Q: The target is cytochrome c' from Rubrivivax gelatinosus: QFQKPGDAIEYRQSAFTLIANHFGRVAAMAQGKAPFDAKVAAENIALVSTLSKLPLTAFGPGTDKGHGTEAKPAVWSDAAGFKAAADKFAAAVDKLDAAGKTGDFAQIKAAVGETGGACKGCHDKFKEK

The starting minibinder is: SEKEAELAEYRRRIRASLAKLRELRAVVDDPPDAEMIQMMIDHLEEALENPEEYGWLVDLFGDDVLYVLRRRHRAREAAKRQ

A model of the two together, with the target as the first chain:
Amino acid sequence: QFQKPGDAIEYRQSAFTLIANHFGRVAAMAQGKAPFDAKVAAENIALVSTLSKLPLTAFGPGTDKGHGTEAKPAVWSDAAGFKAAADKFAAAVDKLDAAGKTGDFAQIKAAVGETGGACKGCHDKFKEK
Amino acid sequence: SEKEAELAEYRRRIRASLAKLRELRAVVDDPPDAEMIQMMIDHLEEALENPEEYGWLVDLFGDDVLYVLRRRHRAREAAKRQ
């Protein structure tokens, strides 16, 4: 429900920024850069799970230019491929959320890696540079 | 090989992102944004040393995120001049 294409671009960029922040905190724990705290990890993971659903609805017509967006034309020309990549990412985030609820470090670390792979997979096809 | 080319590209992208982030970190004093920028720098410094395992972080901390942080900084600076 965006009034202008620029509003949609700003919306998804803001959502990606929050995702990067909270996922980055979990990744730091998984990589040993911060002490592992199961409760903090679960809280940040829950935020990633909720936030990850937001940007994928903001790639409507006319949102391919402006605000420094790096989305490739393939997002719109290969919509089925983009949806498939988005579904893969959503599935990885669902597994991450489940791992967070267990509080188990090994499960969280594995799910962080899988989620990172899904980010890469989508970005390789649909994001410039 | 393809693997070596991929890792070289990760290193190039990581170095470029670090340069931008360090420049921004030097001027941003807003505590939440400064903390986030520093976290991004710390992650990418490790990714530069281990691009095979951590190179994908350059995509997580991409130019869309940097754009948002720069815009927030510019807005804060404009408010100080008003």
């Amino acid at each position: 429900q965006f009034q202008k294409p620029g509003d949609a671009i700003e919306y998804r960029q803001s959502a990606f920024t929050l995702i990067a922040n909270h996922f980055g905190r979990v990744a730091a724990m998984a990589q040993g850069k911060a002490p592992f705290d199961a409760k903090v990890a679960a809280e940040n993971i829950a935020l990633v799970s909720t936030l990850s659903k937001l940007p994928l609805t903001a790639f409507g017509p006319g949102t391919d230019k402006g605000h420094g967006t790096e989305a490739k034309p393939a997002v719109w020309s290969d919509a089925a491929g983009f949806k498939a990549a988005a579904d893969k990412f959503a599935a990885a985030v669902d597994k991450l959320d489940a791992a967070g609820k267990t509080g188990d470090f090994a499960q969280i670390k594995a799910a962080v890696g899988e989620t990172g792979g899904a980010c890469k997979g989508c970005h390789d096809k649909f994001k410039e540079k | 090989s393809e693997k070596e080319a991929e890792l070289a590209e990760y290193r190039r992208r990581i170095r470029a992102s670090l340069a931008k982030l360090r420049e921004l970190r030097a001027v941003v004093d807003d505590p939440p944004d400064a903390e986030m920028i520093q976290m991004m720098i710390d992650h990418l410094e490790e990714a530069l040393e281990n691009p095979e395992e951590y190179g994908w972080l350059v995509d997580l901390f991409g130019d869309d995120v940097l754009y948002v942080l720069r815009r927030r900084h510019r807005a804060r600076e404009a408010a100080k001049r008003q």

A: All structures and outcomes here are computed predictions, not measurements.

Q: The first step changes the binder's H to W at position 43, L to T at 57 and V to Q at 68. H43 touches target G24, A27, A28 and K33, L57 grazes Q31, and V68 rests on Q13 and T17. Does predicted binding suffer?

A: Yes, severely. No reliable pose emerges, so no single substitution can be blamed.

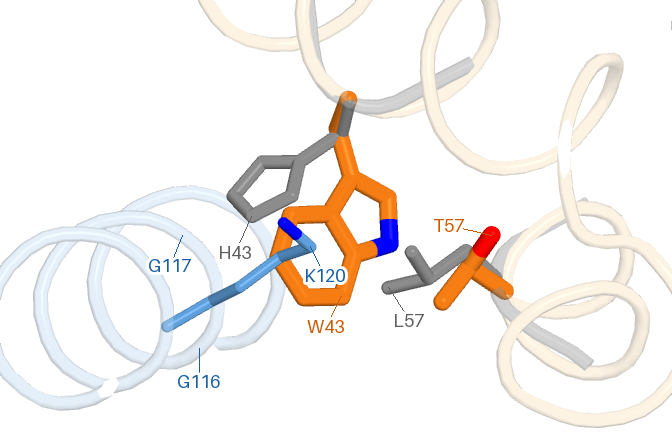
H to W at 43 and L to T at 57 near target G116, G117 and K120, with the old binder overlaid on the new pose (old side chains gray, new orange, target blue). Each close-up shows one of several predicted models, with close polar atoms joined by dashes; only those that persist from model to model count as bonds in the text.

Q: Next come E to Q at position 6, W to S at 56 and Y to L at 67. E6 pairs with target K120, W56 covers F23 and G116, and Y67 meets H67. Should I expect binding to change?

A: Yes, much for the worse, with no dependable pose. Serine may be too small to replace tryptophan.

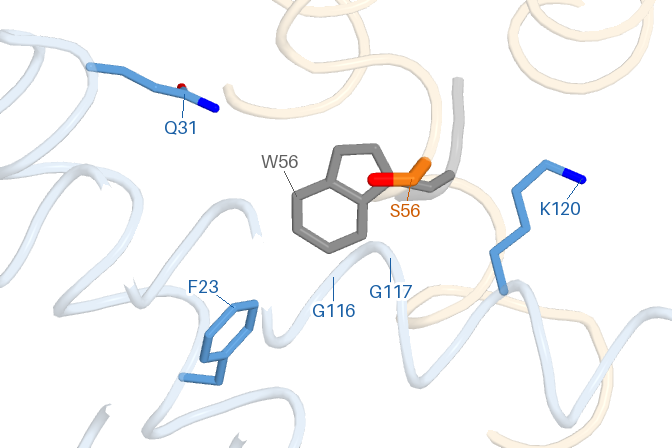
W to S at 56, with target F23, G116 and K120.

Q: Take Y to S at position 54, D to H at 59 and F to V at 61. Y54 touches target Q31, D59 meets H123 and K127, and F61 meets A20. Is the modelled grip weaker or stronger?

A: Weaker. H59 hydrogen-bonds to target H123, but S54 only grazes Q31 and V61 leaves A20. Lost aromatic packing may outweigh the new bond.

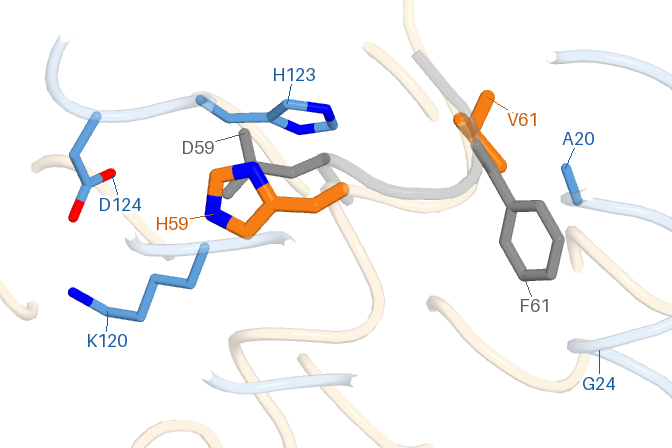
D to H at 59 and F to V at 61, with target A20 and H123.

Q: Before I order E to Q at position 46, F to N at 61 and D to N at 63, which touch target K33, A20 and E70 respectively, do they hurt predicted binding?

A: Yes, badly, and the placement is uncertain. Losing a salt bridge and a nonpolar contact could contribute.

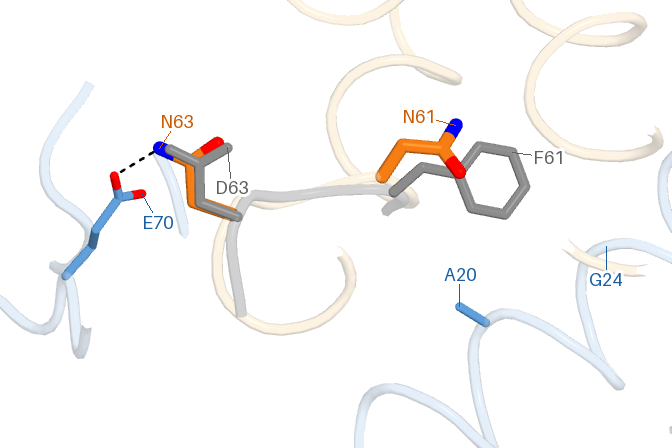
D to N at 63 and F to N at 61, with target A20 and E70.

Q: Consider M to K at position 36, W to L at 56 and D to W at 63. M36 lies against target T17, A20 and N21, W56 against F23, and D63 against E70. Is binding expected to hold?

A: No, it falls sharply, without a credible pose. Lysine's charge may suit that patch poorly.

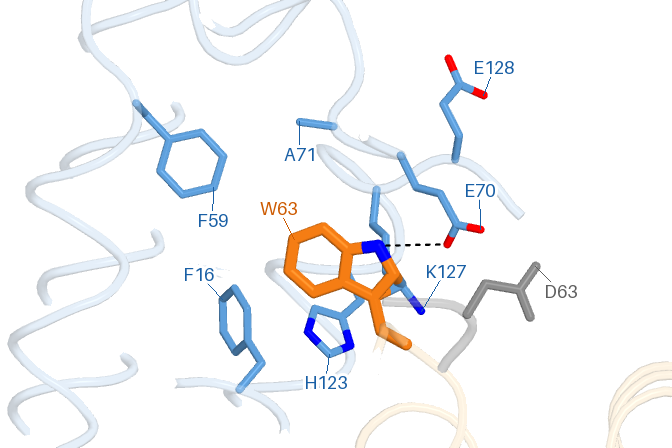
D to W at 63, with target F16, E70 and H123.

Q: What about M to F at position 36, H to L at 43 and F to Y at 61? M36 and F61 share target A20, while H43 hydrogen-bonds to G24 and K33. Does the computed grip loosen or tighten?

A: It loosens. F36 keeps methionine's contacts, Y61 bonds to target A20's backbone, and L43 meets G24 and A28 without hydrogen bonds. These contacts don't single out a cause.

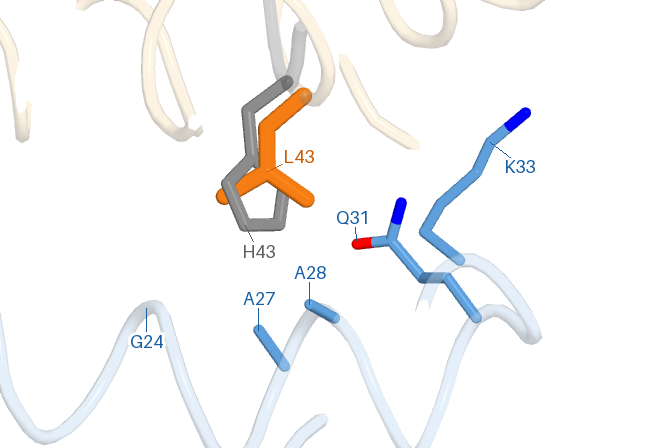
H to L at 43, with target G24, A28 and K33.

Q: Do W to Q at position 56, D to W at 59 and V to E at 68 harm predicted binding? W56 sits on target F23, D59 on H123, and V68 on Q13 and T17.

A: Yes, greatly. The pose is unresolved, perhaps because two nonpolar contact residues turn polar.

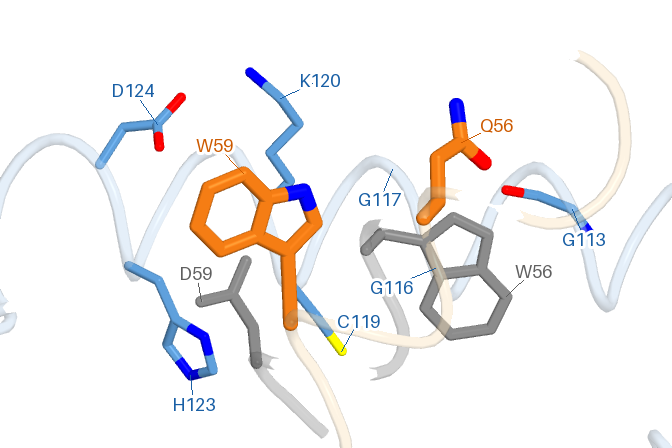
D to W at 59 and W to Q at 56, with target G116, K120 and H123.

Q: Should I expect E to N at position 46, D to H at 63 and V to L at 65 to leave binding intact? The originals touch target K33, E70 and T17 respectively.

A: Expect it to be far worse. There is no trustworthy pose to explain why.

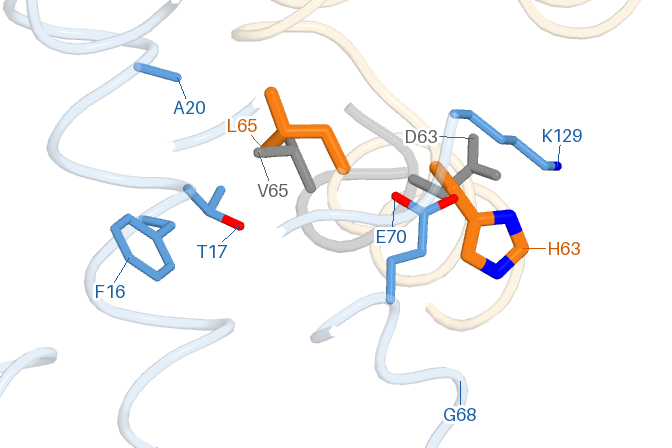
D to H at 63 and V to L at 65, with target T17 and E70.

Q: This step has Y to Q at position 10, M to L at 39 and E to H at 46. Y10 brushes target K120, M39 spans N21, G24 and R25, and E46 pairs with K33. Weaker or stronger in the prediction?

A: Far weaker, with no clear placement. Removing the acid opposite target K33 may contribute.

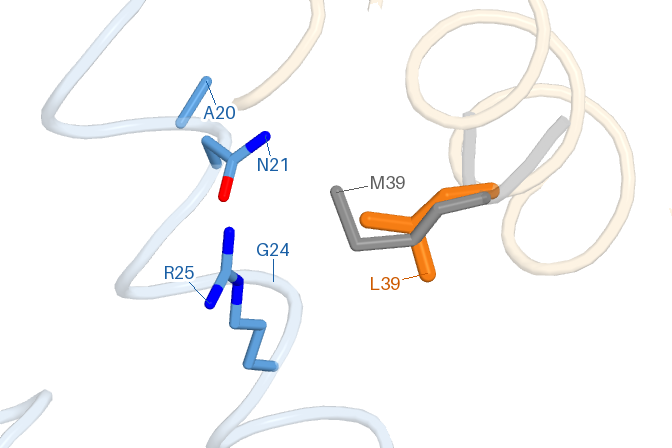
M to L at 39, with target N21, G24 and R25.

Q: Would F to L at position 61, D to K at 63 and Y to T at 67 hurt modelled binding? The old residues meet target A20, E70 and H67 respectively.

A: Yes, heavily, leaving the pose in doubt. Any relief of charge repulsion at target E70 apparently cannot rescue this combination.

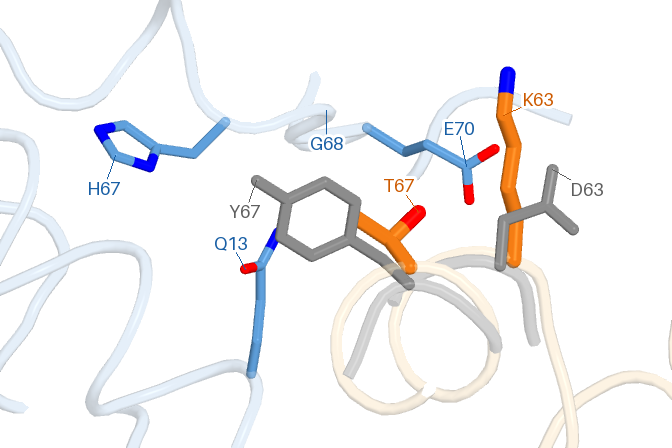
D to K at 63 and Y to T at 67, with target H67 and E70.

Q: Now R to M at position 13, H to L at 43 and D to Y at 64. Binder R13 skims target K129, H43 bonds to G24 and K33, and D64 bonds to target Q13. Does predicted binding change?

A: It drops steeply. No convincing pose forms, possibly reflecting lost hydrogen bonds or tyrosine's bulk.

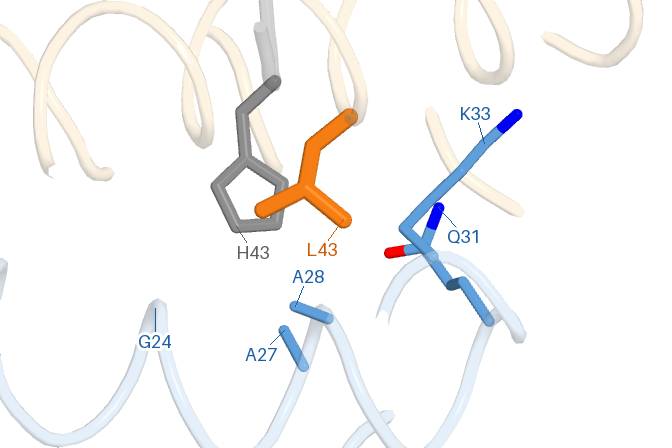
H to L at 43, with target G24, A27 and K33.

Q: Do M to L at position 39, L to I at 60 and D to R at 64 weaken or strengthen the computed grip? M39 touches target N21, G24 and R25, L60 touches A20 and F23, and D64 touches Q13.

A: They weaken it greatly, with no settled pose. Altered side-chain branching or the charge reversal could be responsible.

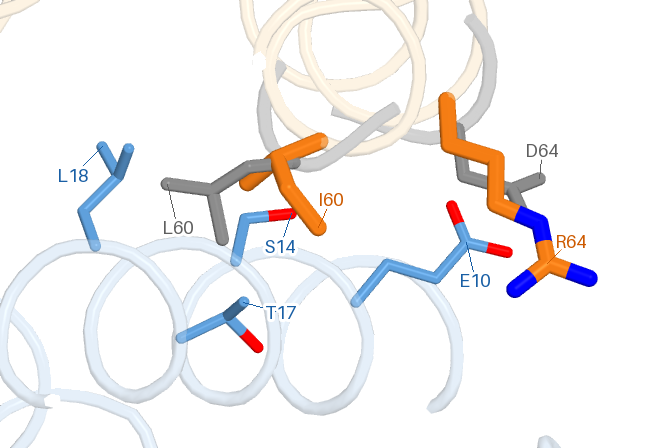
L to I at 60 and D to R at 64 near target E10, S14 and T17, with the old binder overlaid on the new pose.

Q: Is there a predicted cost to M to N at position 36, H to Q at 43 and Y to V at 67? M36 contacts target T17, A20 and N21, H43 lies over A27 and A28, and Y67 meets H67.

A: Yes, a clear one. N36 hydrogen-bonds to target N21, and Q43 to G24 and Q31, but V67 hardly reaches H67. The polar contacts seem not to repay the lost packing.

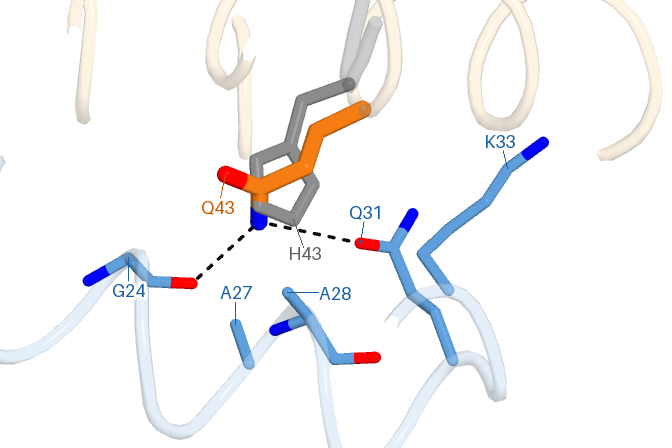
H to Q at 43, with target G24, A28 and Q31.

Q: Should I expect a change from A to R at position 19, M to F at 36 and Y to W at 54? A19 has no stable contact, M36 meets target T17, A20 and N21, and Y54 meets Q31.

A: Yes, predicted binding is far better, and this design replaces the start as the reference. W54 reaches target A30 as well as Q31, F36 covers A20 and N21, and R19 makes no lasting contact. The larger ring at 54 plausibly adds packing, though no substitution is isolated.

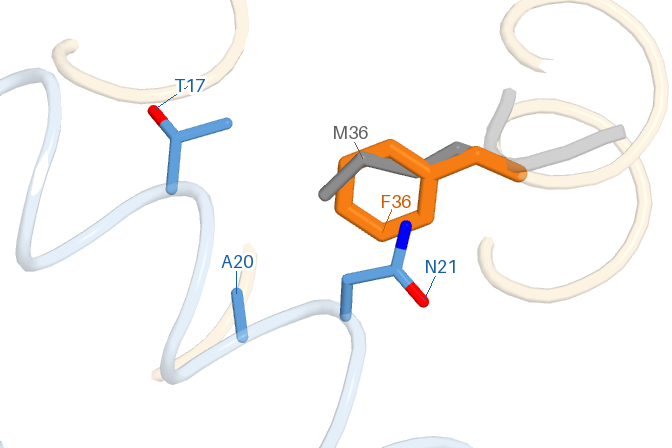
M to F at 36, with target T17, A20 and N21.

Q: On that reference, take Y to L at position 10, A to R at 16 and R to E at 70. Only Y10 has a steady partner, target K120. Does the modelled grip weaken or strengthen?

A: It strengthens slightly, and all three carry forward. L10 leaves target K120, R16 grazes K129, and binder E70 has no steady partner. Elsewhere, W56 gains target K120 as E6 loses it, and D64 forms a salt bridge with K127, so the benefit may be indirect.

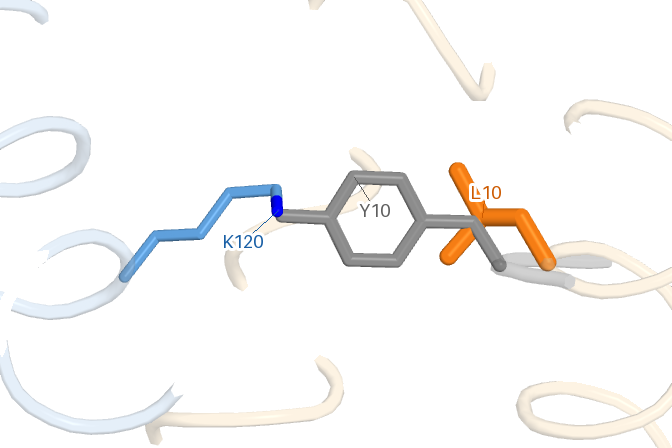
Y to L at 10, with target K120.

Q: Before I add E to D at position 9, S to A at 17 and H to L at 43, do they hurt predicted binding? E9 and S17 lack stable contacts, while H43 lies on target G24, A27 and A28 and bonds to G24 and Q31.

A: No, they help, giving a new reference. L43 fits against target G24, A27, A28 and Q31, with a backbone hydrogen bond to Q31, while D9 and A17 remain unengaged. Leucine may suit this largely nonpolar patch, but it also appears in two losing steps, so the accompanying substitutions seem to matter.

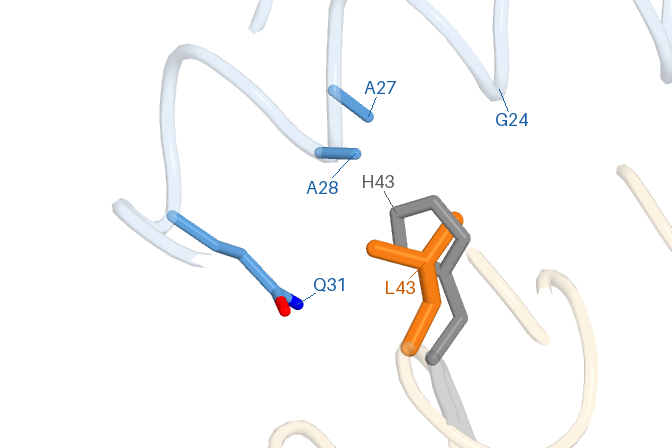
H to L at 43, with target G24, A27, A28 and Q31.

Q: Do E to Y at position 46, W to H at 56 and D to Q at 59 leave predicted binding intact? E46 pairs with target K33, W56 spans F23, V112, G116 and K120, and D59 meets K120 and H123.

A: No, it becomes far worse. Q59 hydrogen-bonds to target K120 and H123, but Y46 loses the salt bridge and H56 retains only G116. Those losses probably dominate.

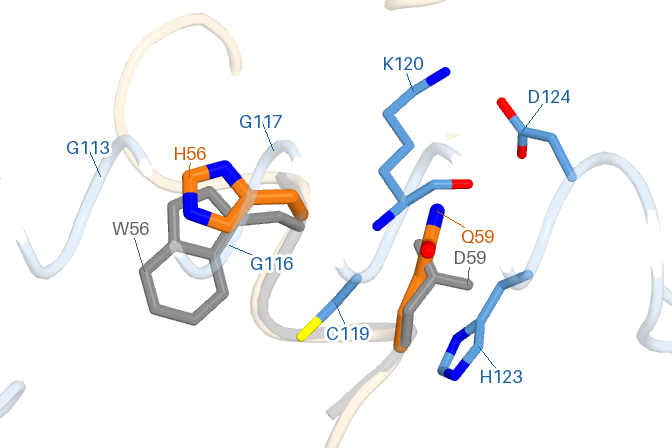
D to Q at 59 and W to H at 56, with target G116, K120 and H123.

Q: Which design is best overall?

A: The reference from step 16, predicted to bind far better than the start. It carries D9, L10, R16, A17, R19, F36, L43, W54 and E70: SEKEAELADLRRRIRRALRKLRELRAVVDDPPDAEFIQMMIDLLEEALENPEEWGWLVDLFGDDVLYVLERRHRAREAAKRQ

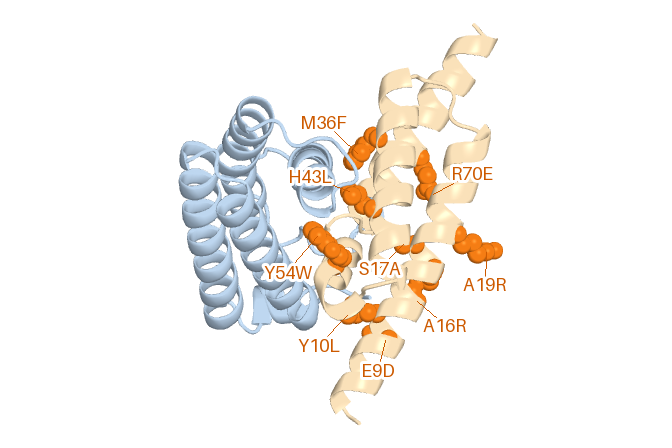
The final complex, with the target pale blue, the binder pale orange and side chains that differ from the start as orange spheres.

Q: What does this target want from a binder?

A: The predictions favor broad nonpolar packing on its helices, though grouped substitutions make each preference an inference. That means tryptophan at binder position 56 over target F23, V112 and G116, and another at 54 against A30 and Q31. Binder F36, L60 and F61 surround target A20, M39 and L43 cover G24, and V65 and V68 meet T17.

Around that core, the favored design keeps complementary charges, with binder E46, D64 and R71 facing target K33, K127 and E10 respectively. The predictions argue against shrinking binder W56, replacing F61 or Y67, making V68 polar, removing the acids at 46 and 64, or trading packing for extra hydrogen bonds.